# Tuning an antibody Fv against a YlbF family regulator

The target is a YlbF family regulator from a Syntrophomonadaceae bacterium.

Target sequence (residues written without a prefix): MPLHEKYSSQMEAADQSIRDAIRAAQKAYVALEKAKASQIAYEIQHAEMEYQKAMKQLQAAQQHLPYVSAVQQMHFTQAQQMLQENAPQLQ

Starting Fv (heavy chain H: and light chain L:, each numbered sequentially): VH: QVQLQQSAAELARPGASVKMSCKASGYTFTDFNIHWVKQRPGQGLEWIGYIRLSNGGAEYNQNFKDKTTLTADKSSSTAYMQLNSLTSEDSAVYYCARLPSSYHLDYWGQGTLVTVSA VL: DIVLTQSPASLAVSLGQRATISCRASESNKFLSYIEINWFQQTPGQPPKLLIYGNSNLASGVPARFSGSGSGTDFSLNIHPMEEDDTAMYFCQQDLLLQPTFGGGTKLEIK

This is the structural model for those sequences.
Amino acid sequence: MPLHEKYSSQMEAADQSIRDAIRAAQKAYVALEKAKASQIAYEIQHAEMEYQKAMKQLQAAQQHLPYVSAVQQMHFTQAQQMLQENAPQLQ
Amino acid sequence: QVQLQQSAAELARPGASVKMSCKASGYTFTDFNIHWVKQRPGQGLEWIGYIRLSNGGAEYNQNFKDKTTLTADKSSSTAYMQLNSLTSEDSAVYYCARLPSSYHLDYWGQGTLVTVSA
Amino acid sequence: DIVLTQSPASLAVSLGQRATISCRASESNKFLSYIEINWFQQTPGQPPKLLIYGNSNLASGVPARFSGSGSGTDFSLNIHPMEEDDTAMYFCQQDLLLQPTFGGGTKLEIK
């Protein structure tokens, strides 16, 4: 049997879902940092929208954590912490 | 055994488009992403993007998003890359690949040479 | 975007000696601090081939004279002893956040 068949399509899909959520969190983090620096109302509202989107994706992806590598689990936790520590005040 | 077989070399004029193929065999096509990588003669590797075969979605390097279109045909287990508005800068070998991810194995096509000349 | 900077661009090494290739990763933001590097070998006329994954793990079938090290933003590939078949281009690569990038490459030749 080829070695890659030990790693099911479920594991590849789980890895992709986790990485997508971390990427969404990165986008939200960058938007929050930009809004914090500028204090422009449009940028603050954009950052709040990106934050809510990322939090939803992180929550939806959390079920996949047992099926991904320790490194991806660490990155996921780090992404959650960075967003929570920088959460918008209105939320 | 996993194989990625790429289409033959292309000779094109500036301003034209080319579409190359990457036929996969030896595995379930929809289980893995197909990446595309550019290499100009004597130069390094540039990641172009990938197509997620599970849903047909594509992700692109910012530098290539206006240059390339990635598609696939699940029924023939074939991924495609189209290059638009060709210039001499597009002359290169283009590889399709399954890059390492959770499996630490890579599989590369043999490359498709694109030559753009007046 | 994570930019990988390889050095040197070109290297000539005598048979049996040590070749060392460096890869430095940029920090484009402070969101994620942990980066893993893969190393690829490409002999002339061939597609690339994985040598090292996860900074220091040998890929299947790769001889033990190849080794990888590093952490943080500074990584290296070592080849010792240098052999004729090692004449090739070498690339570092990262795939954090589903956005892989490659280093600029290092051409390694026999002196």

Every structure here is predicted, and every binding outcome is computed from those structures rather than measured.

## 1. H:F32L + H:Y103M

Our first entry, H:F32L + H:Y103M, shows essentially no predicted change from the starting design. In CDR-H1, the smaller H:Leu32 gives up the phenylalanine's packing on target Glu12. In CDR-H3, H:Met103 packs on Ser8 and Glu12 where the tyrosine met Tyr7, and H:Arg98 gains a salt bridge to Glu12. Gains and losses seem to cancel, and the start remains the parent sequence.

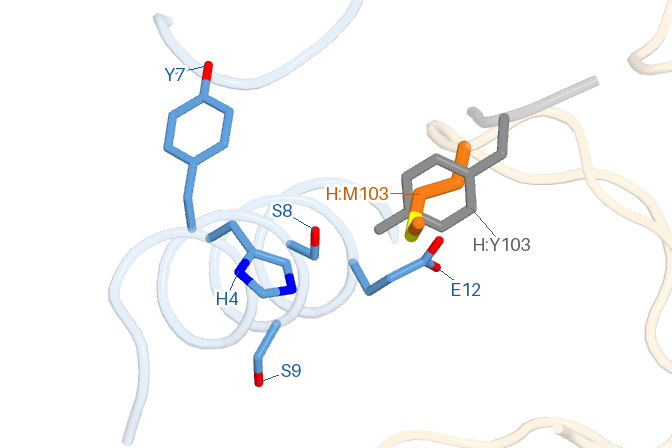
H:Y103M near Tyr7, Ser8 and Glu12, with the old side chain gray, the new one orange and target residues blue. Dashes in these pictures mark polar contacts in a single prediction; a bond that most other predictions lack is treated as absent in the text.

## 2. H:L105S

The H:L105S mutant is expected to bind far more strongly than the parent sequence. This CDR-H3 position hardly touches the target either way: leucine grazes His4, and serine grazes Glu12. But the pose shifts. H:Asn33 moves its hydrogen bond from Gln16 to Asp20, H:Phe32 picks up Ala13, and H:Glu59 forms a salt bridge with Lys27. The smaller side chain probably lets the Fv settle into a better position. This mutant becomes the parent.

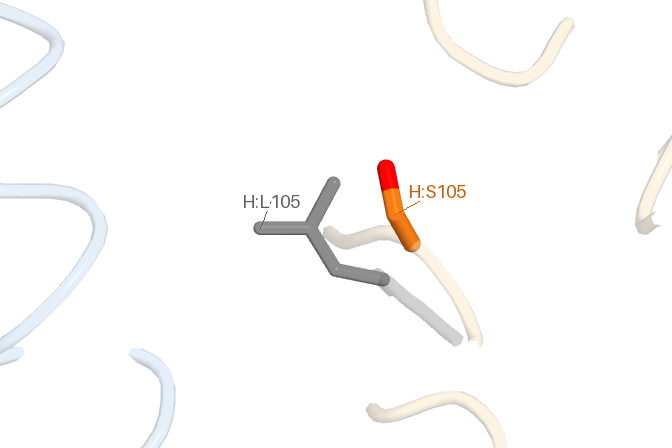
H:L105S, with the old binder laid onto the new pose and no target residue close enough to draw.

## 3. H:S105L + L:L97G

Here's what H:S105L + L:L97G does: it lowers predicted affinity. The restored H:Leu105 packs on His4. In CDR-L3, L:Gly97 makes a backbone hydrogen bond to Arg23 but has no side chain to lay against Gln26, and CDR-L1 loses packing on Val71 and His75. Undoing the earlier gain is a likely cause, though the glycine may contribute. Neither swap stays.

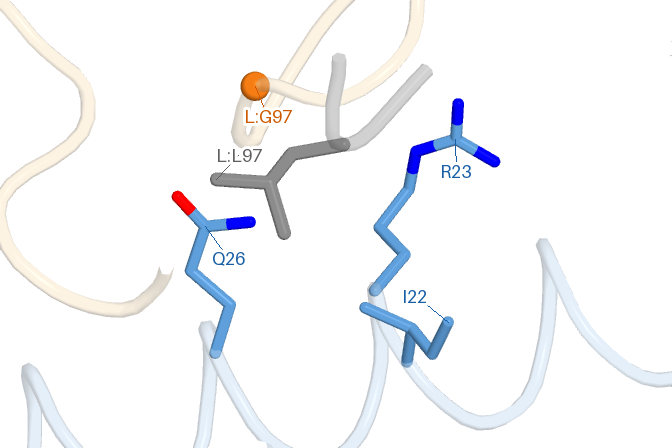
L:L97G beside Ile22, Arg23 and Gln26.

## 4. H:Y107D + L:F31Y

Following H:Y107D + L:F31Y, predicted binding falls sharply, and the Fv cannot be placed reliably. In the parent, H:Tyr107 of CDR-H3 only brushes Glu12, while L:Phe31 of CDR-L1 nestles among Ala25, Gln26, Tyr29, Ala79 and Met82. A hydroxyl could be costly in that largely nonpolar patch, but the new aspartate could also disturb its loop. Both are dropped.

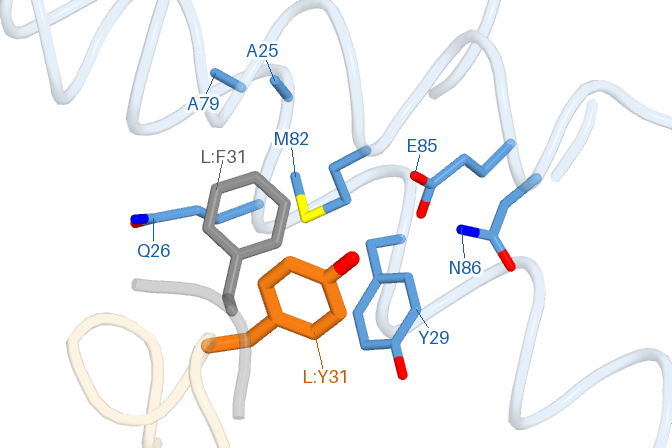
L:F31Y among Ala25, Gln26, Tyr29, Ala79 and Met82.

## 5. H:F32Y + L:Y34T + L:L96I

The entry H:F32Y + L:Y34T + L:L96I is a predicted step back from the parent sequence. H:Tyr32 keeps Glu12 but loses the phenylalanine's contacts with Ala13 and Gln16. In CDR-L1, L:Thr34 holds Met74 and the backbone hydrogen bond to His75, but lets go of Val71. L:Ile96 loses a faint touch on His75. The pose shifts and some starting contacts return, perhaps reversing part of the serine's benefit. The parent stays.

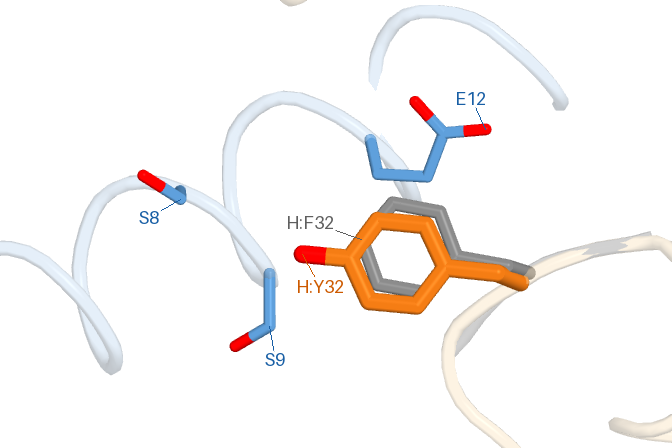
H:F32Y near Ser8, Ser9 and Glu12, with the old binder laid onto the new pose.

## 6. H:R52Y + L:Y34D

The H:R52Y + L:Y34D mutant is predicted to bind much more weakly. In CDR-H2, tyrosine packs on Gln16 but cannot replace the arginine's salt bridge to Asp20. L:Asp34 only skims Met74 and His75, leaving a charge near the nonpolar surface that tyrosine covered. Either could hurt, and both are discarded.

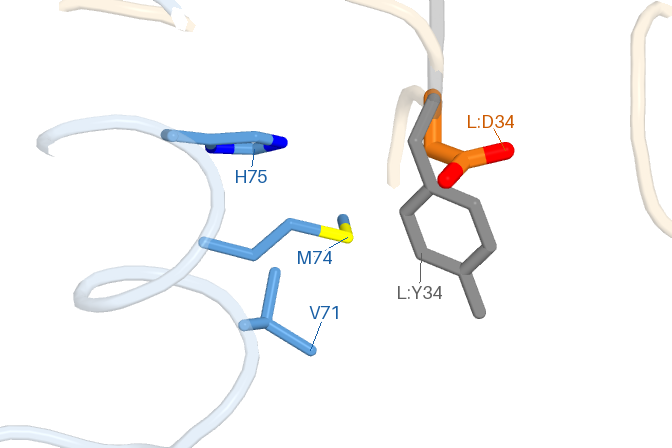
L:Y34D beside Val71, Met74 and His75.

## 7. L:F31L + L:Q99V

What L:F31L + L:Q99V does to predicted affinity is cut it steeply. L:Leu31 still reaches Gln26 and Tyr29, but not Ala25, Ala79 or Met82. In CDR-L3, L:Val99 loses the glutamine's packing on Arg23. Leucine appears too small to bridge the two target helices as phenylalanine does, though this pair doesn't isolate that effect. The parent is kept.

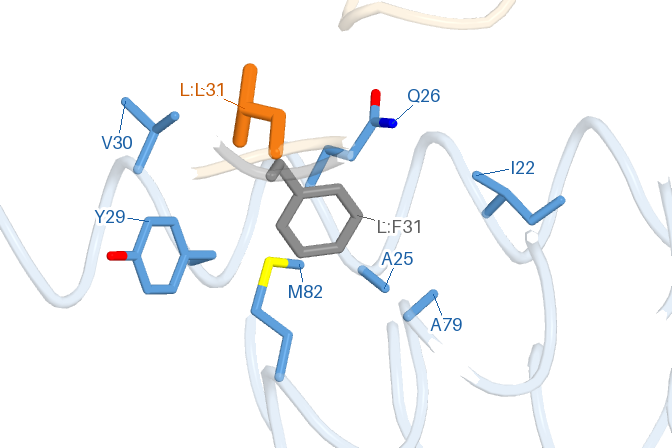
L:F31L among Ala25, Gln26, Tyr29, Ala79 and Met82.

## 8. H:Y103F + L:Y34N + L:L98I

With H:Y103F + L:Y34N + L:L98I, modelled binding is greatly reduced. H:Tyr103 packs on a target loop and hydrogen-bonds to the backbone of Val68 and Ser69. Phenylalanine lacks the hydroxyl for that and sits against Met11 and Glu12 instead. L:Asn34 loses Val71, and position L:98 moves from Arg19, Asp20 and Arg23 to Gln26, Lys27 and Val30. The lost loop anchor is one plausible cause among several. None of the swaps is kept.

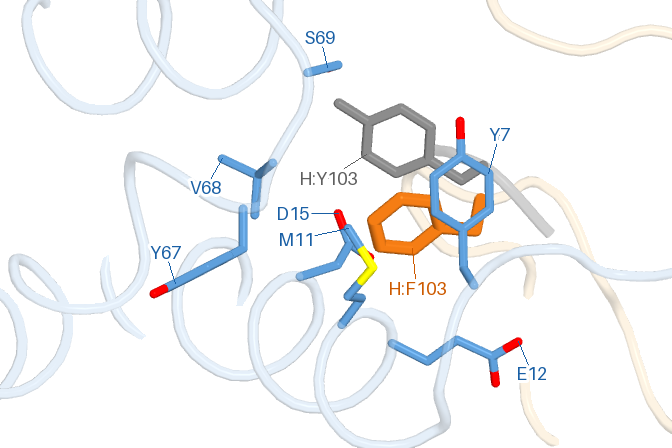
H:Y103F near Met11, Glu12, Tyr67, Val68 and Ser69.

## 9. H:S101H + L:F31Y + L:E36Y

The entry H:S101H + L:F31Y + L:E36Y is a large predicted regression, with no trustworthy pose. In the parent, H:Ser101 packs on Asp15 and L:Glu36 on Val71, so bulky rings could crowd both sites. L:F31Y has also featured in both mutants that lose their pose, which makes it suspect without proving it responsible. The parent carries on.

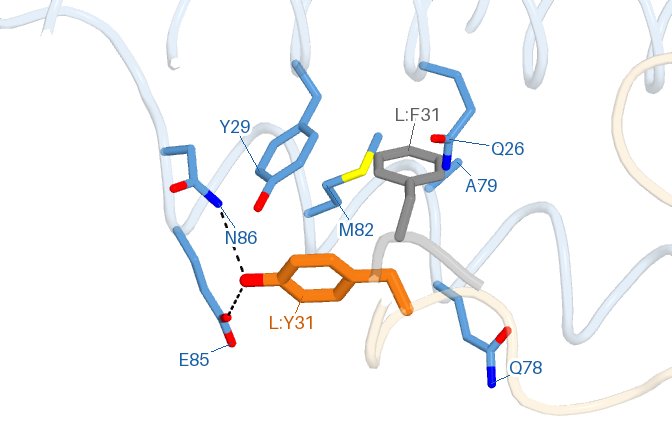
L:F31Y near Gln26, Tyr29, Ala79 and Met82.

## 10. L:Y34G + L:D95L

The L:Y34G + L:D95L mutant is expected to bind on par with the parent sequence. L:Gly34 sheds the packing on Val71 and Met74 but keeps its backbone hydrogen bond to His75. In CDR-L3, L:Leu95 trades the salt bridge with Arg19 for a backbone hydrogen bond, while CDR-H1 gains contacts with Glu5 and Ser9. Neither the ring nor the charge looks essential, but the parent is unchanged.

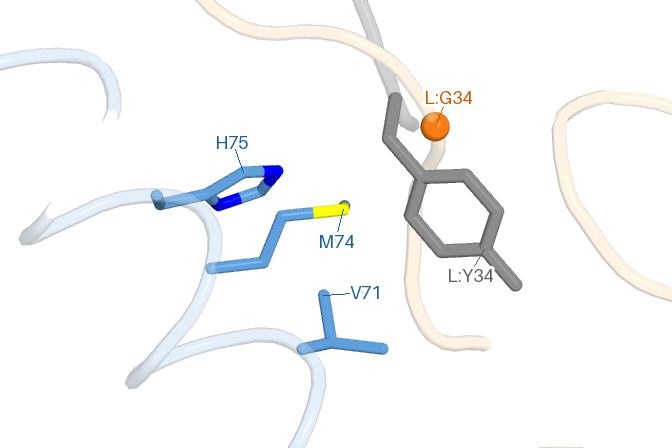
L:Y34G beside Val71, Met74 and His75.

## 11. H:S102G + L:Y34D

Here's the effect of H:S102G + L:Y34D: predicted affinity drops heavily. H:Ser102 in CDR-H3 hydrogen-bonds to Asp15 through both side chain and backbone, whereas glycine hardly touches it. L:Asp34 keeps Met74 and the bond to His75 but loses Val71. Since glycine was tolerated at L:34, the new charge or the lost grip on Asp15 seems a likelier cause than the missing ring. Both swaps are dropped.

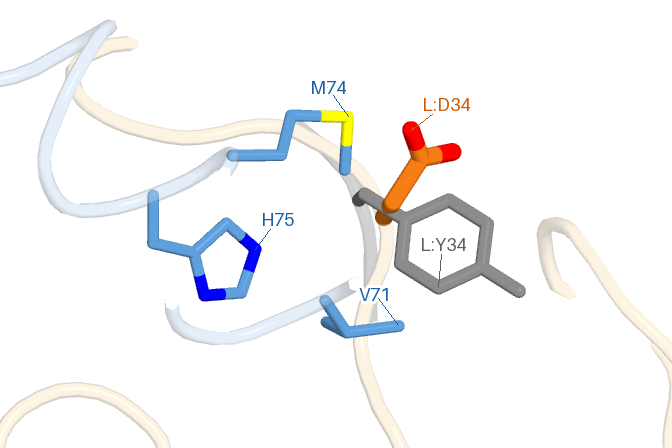
L:Y34D next to Val71, Met74 and His75.

## 12. H:N55D + H:H104G + L:Q99P

Following H:N55D + H:H104G + L:Q99P, predicted binding is enhanced. Neither H:55 in CDR-H2 nor H:104 in CDR-H3 has a lasting target contact before or after, and L:Pro99 gives up packing on Arg23. Elsewhere, H:Tyr50 and the backbone of L:Asp95 engage Arg23, while H:Arg52 loses its salt bridge to Asp20. These contacts don't clearly explain the gain, though glycine and proline may reshape their loops. All three swaps join the parent.

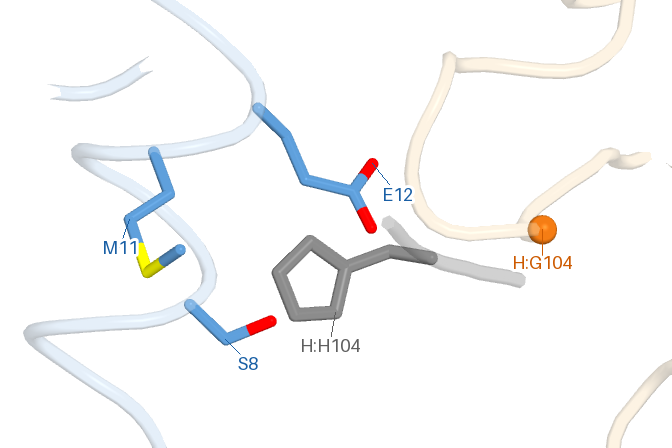
H:H104G near Ser8, Met11 and Glu12.

## 13. H:D31N + H:Y50R

The entry H:D31N + H:Y50R is a predicted regression. Position H:31 in CDR-H1 stays peripheral, with asparagine just brushing Gln16. In CDR-H2, H:Arg50 loses the tyrosine's packing on Arg23. Both swaps make the binder more positive, and an arginine near target Arg23 may be repelled. Neither is carried forward.

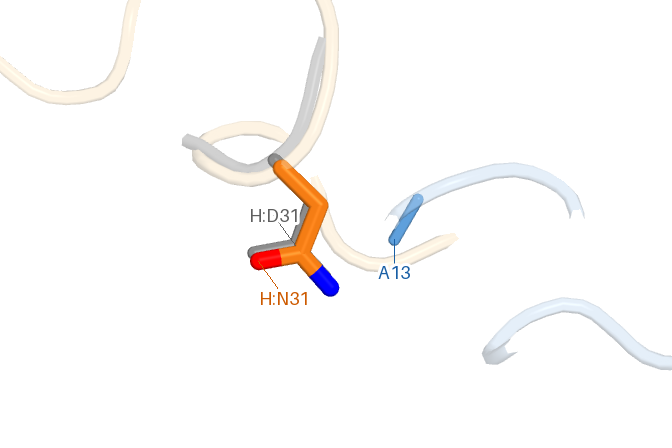
H:D31N beside Ala13.

## 14. L:Y34S + L:D95N

The L:Y34S + L:D95N mutant is predicted to bind more strongly than the parent sequence. L:Ser34 withdraws from Val71 and only grazes Met74 and His75, while nearby L:Glu36 gains a hydrogen bond to His75. L:Asn95 loses the salt bridge to Arg19, but bonds to both Arg19 and Arg23 through its backbone and to Arg23 through its side chain. H:Ser102 also reaches Ser69. This wider polar network may outweigh the losses, and the pair enters the parent together.

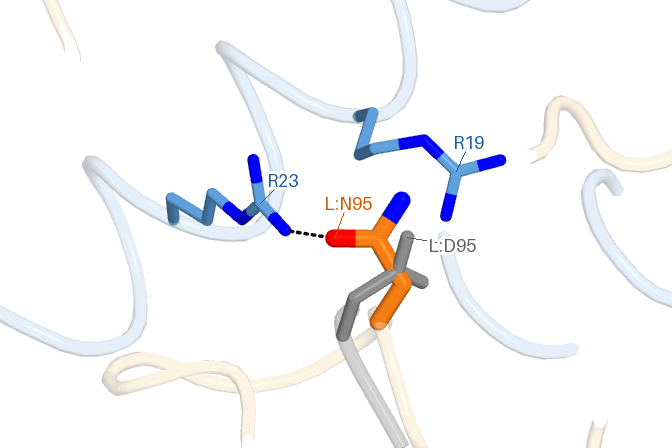
L:D95N with Arg19 and Arg23.

## 15. H:Y103W

Here's what H:Y103W does: it leaves predicted affinity about the same. Tryptophan keeps the packing on Tyr7, Met11 and Val68 and adds Glu12 and Ser69. Its side chain hydrogen-bonds to the backbone of Met11, where tyrosine used Tyr67, and H:Arg98 loses its salt bridge to Glu12. The site seems to accept either ring with a hydrogen-bond donor. Tyrosine stays.

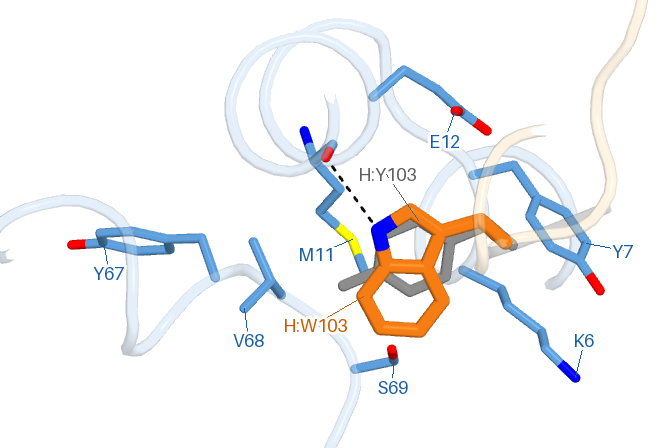
H:Y103W among Tyr7, Met11, Glu12, Tyr67, Val68 and Ser69.

## 16. L:S34F + L:L96M

After L:S34F + L:L96M, computed binding is essentially unaltered. L:Phe34 packs on Val71, Met74 and His75, but neighboring L:Leu32 loses Gln78 and Ala79, possibly offsetting that gain. L:Met96 matches the leucine, packing on Ile22 and His75 with a backbone hydrogen bond to Arg23. The parent is retained.

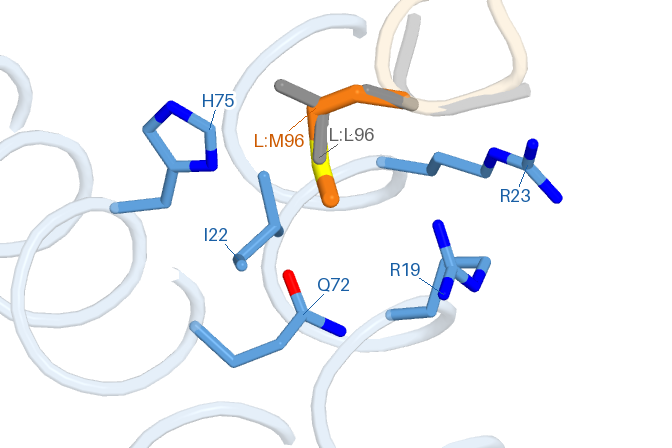
L:L96M near Ile22, Arg23 and His75.

## What this target wants

The best design is mutant 14, which carries H:N55D + H:H104G + H:L105S + L:Y34S + L:D95N + L:Q99P. It has a confidently modelled interface and is predicted to bind far better than the start.

Final sequence: VH: QVQLQQSAAELARPGASVKMSCKASGYTFTDFNIHWVKQRPGQGLEWIGYIRLSDGGAEYNQNFKDKTTLTADKSSSTAYMQLNSLTSEDSAVYYCARLPSSYGSDYWGQGTLVTVSA VL: DIVLTQSPASLAVSLGQRATISCRASESNKFLSSIEINWFQQTPGQPPKLLIYGNSNLASGVPARFSGSGSGTDFSLNIHPMEEDDTAMYFCQQNLLLPPTFGGGTKLEIK

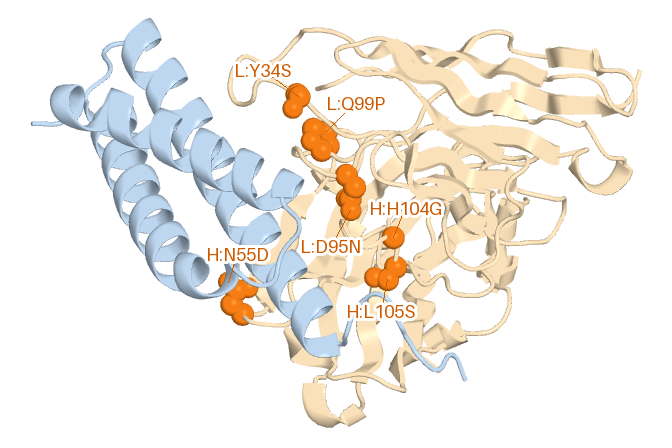
The final complex, with the target pale blue, the binder pale orange and side chains that differ from the start as orange spheres.

On the light chain, the predictions favor phenylalanine at L:31, filling the patch around Ala25, Tyr29, Ala79 and Met82. Hydrophobic side chains at L:32 and L:96 to L:98 extend the packing over Ile22, Arg23, Gln26 and His75, with leucine or methionine serving at L:96. Neutral asparagine at L:95 suits Arg19 and Arg23, paired with serine at L:34, although a ring there is also tolerated.

On the heavy chain, they favor serine over leucine at H:105, the only gain traced to a single swap. In the final model, that serine hydrogen-bonds to Glu12. They also favor serine at H:102 for Asp15 and Ser69, tyrosine or tryptophan at H:103, and phenylalanine at H:32. H:Asn33, H:Glu59 and H:Arg98 supply polar partners for Asp20, Lys27 and Glu12.

The predictions argue against tyrosine or leucine at L:31, aspartate or asparagine at L:34, arginine at H:50, glycine at H:102 and phenylalanine at H:103. Each was tried only alongside other swaps, so these warnings are tentative.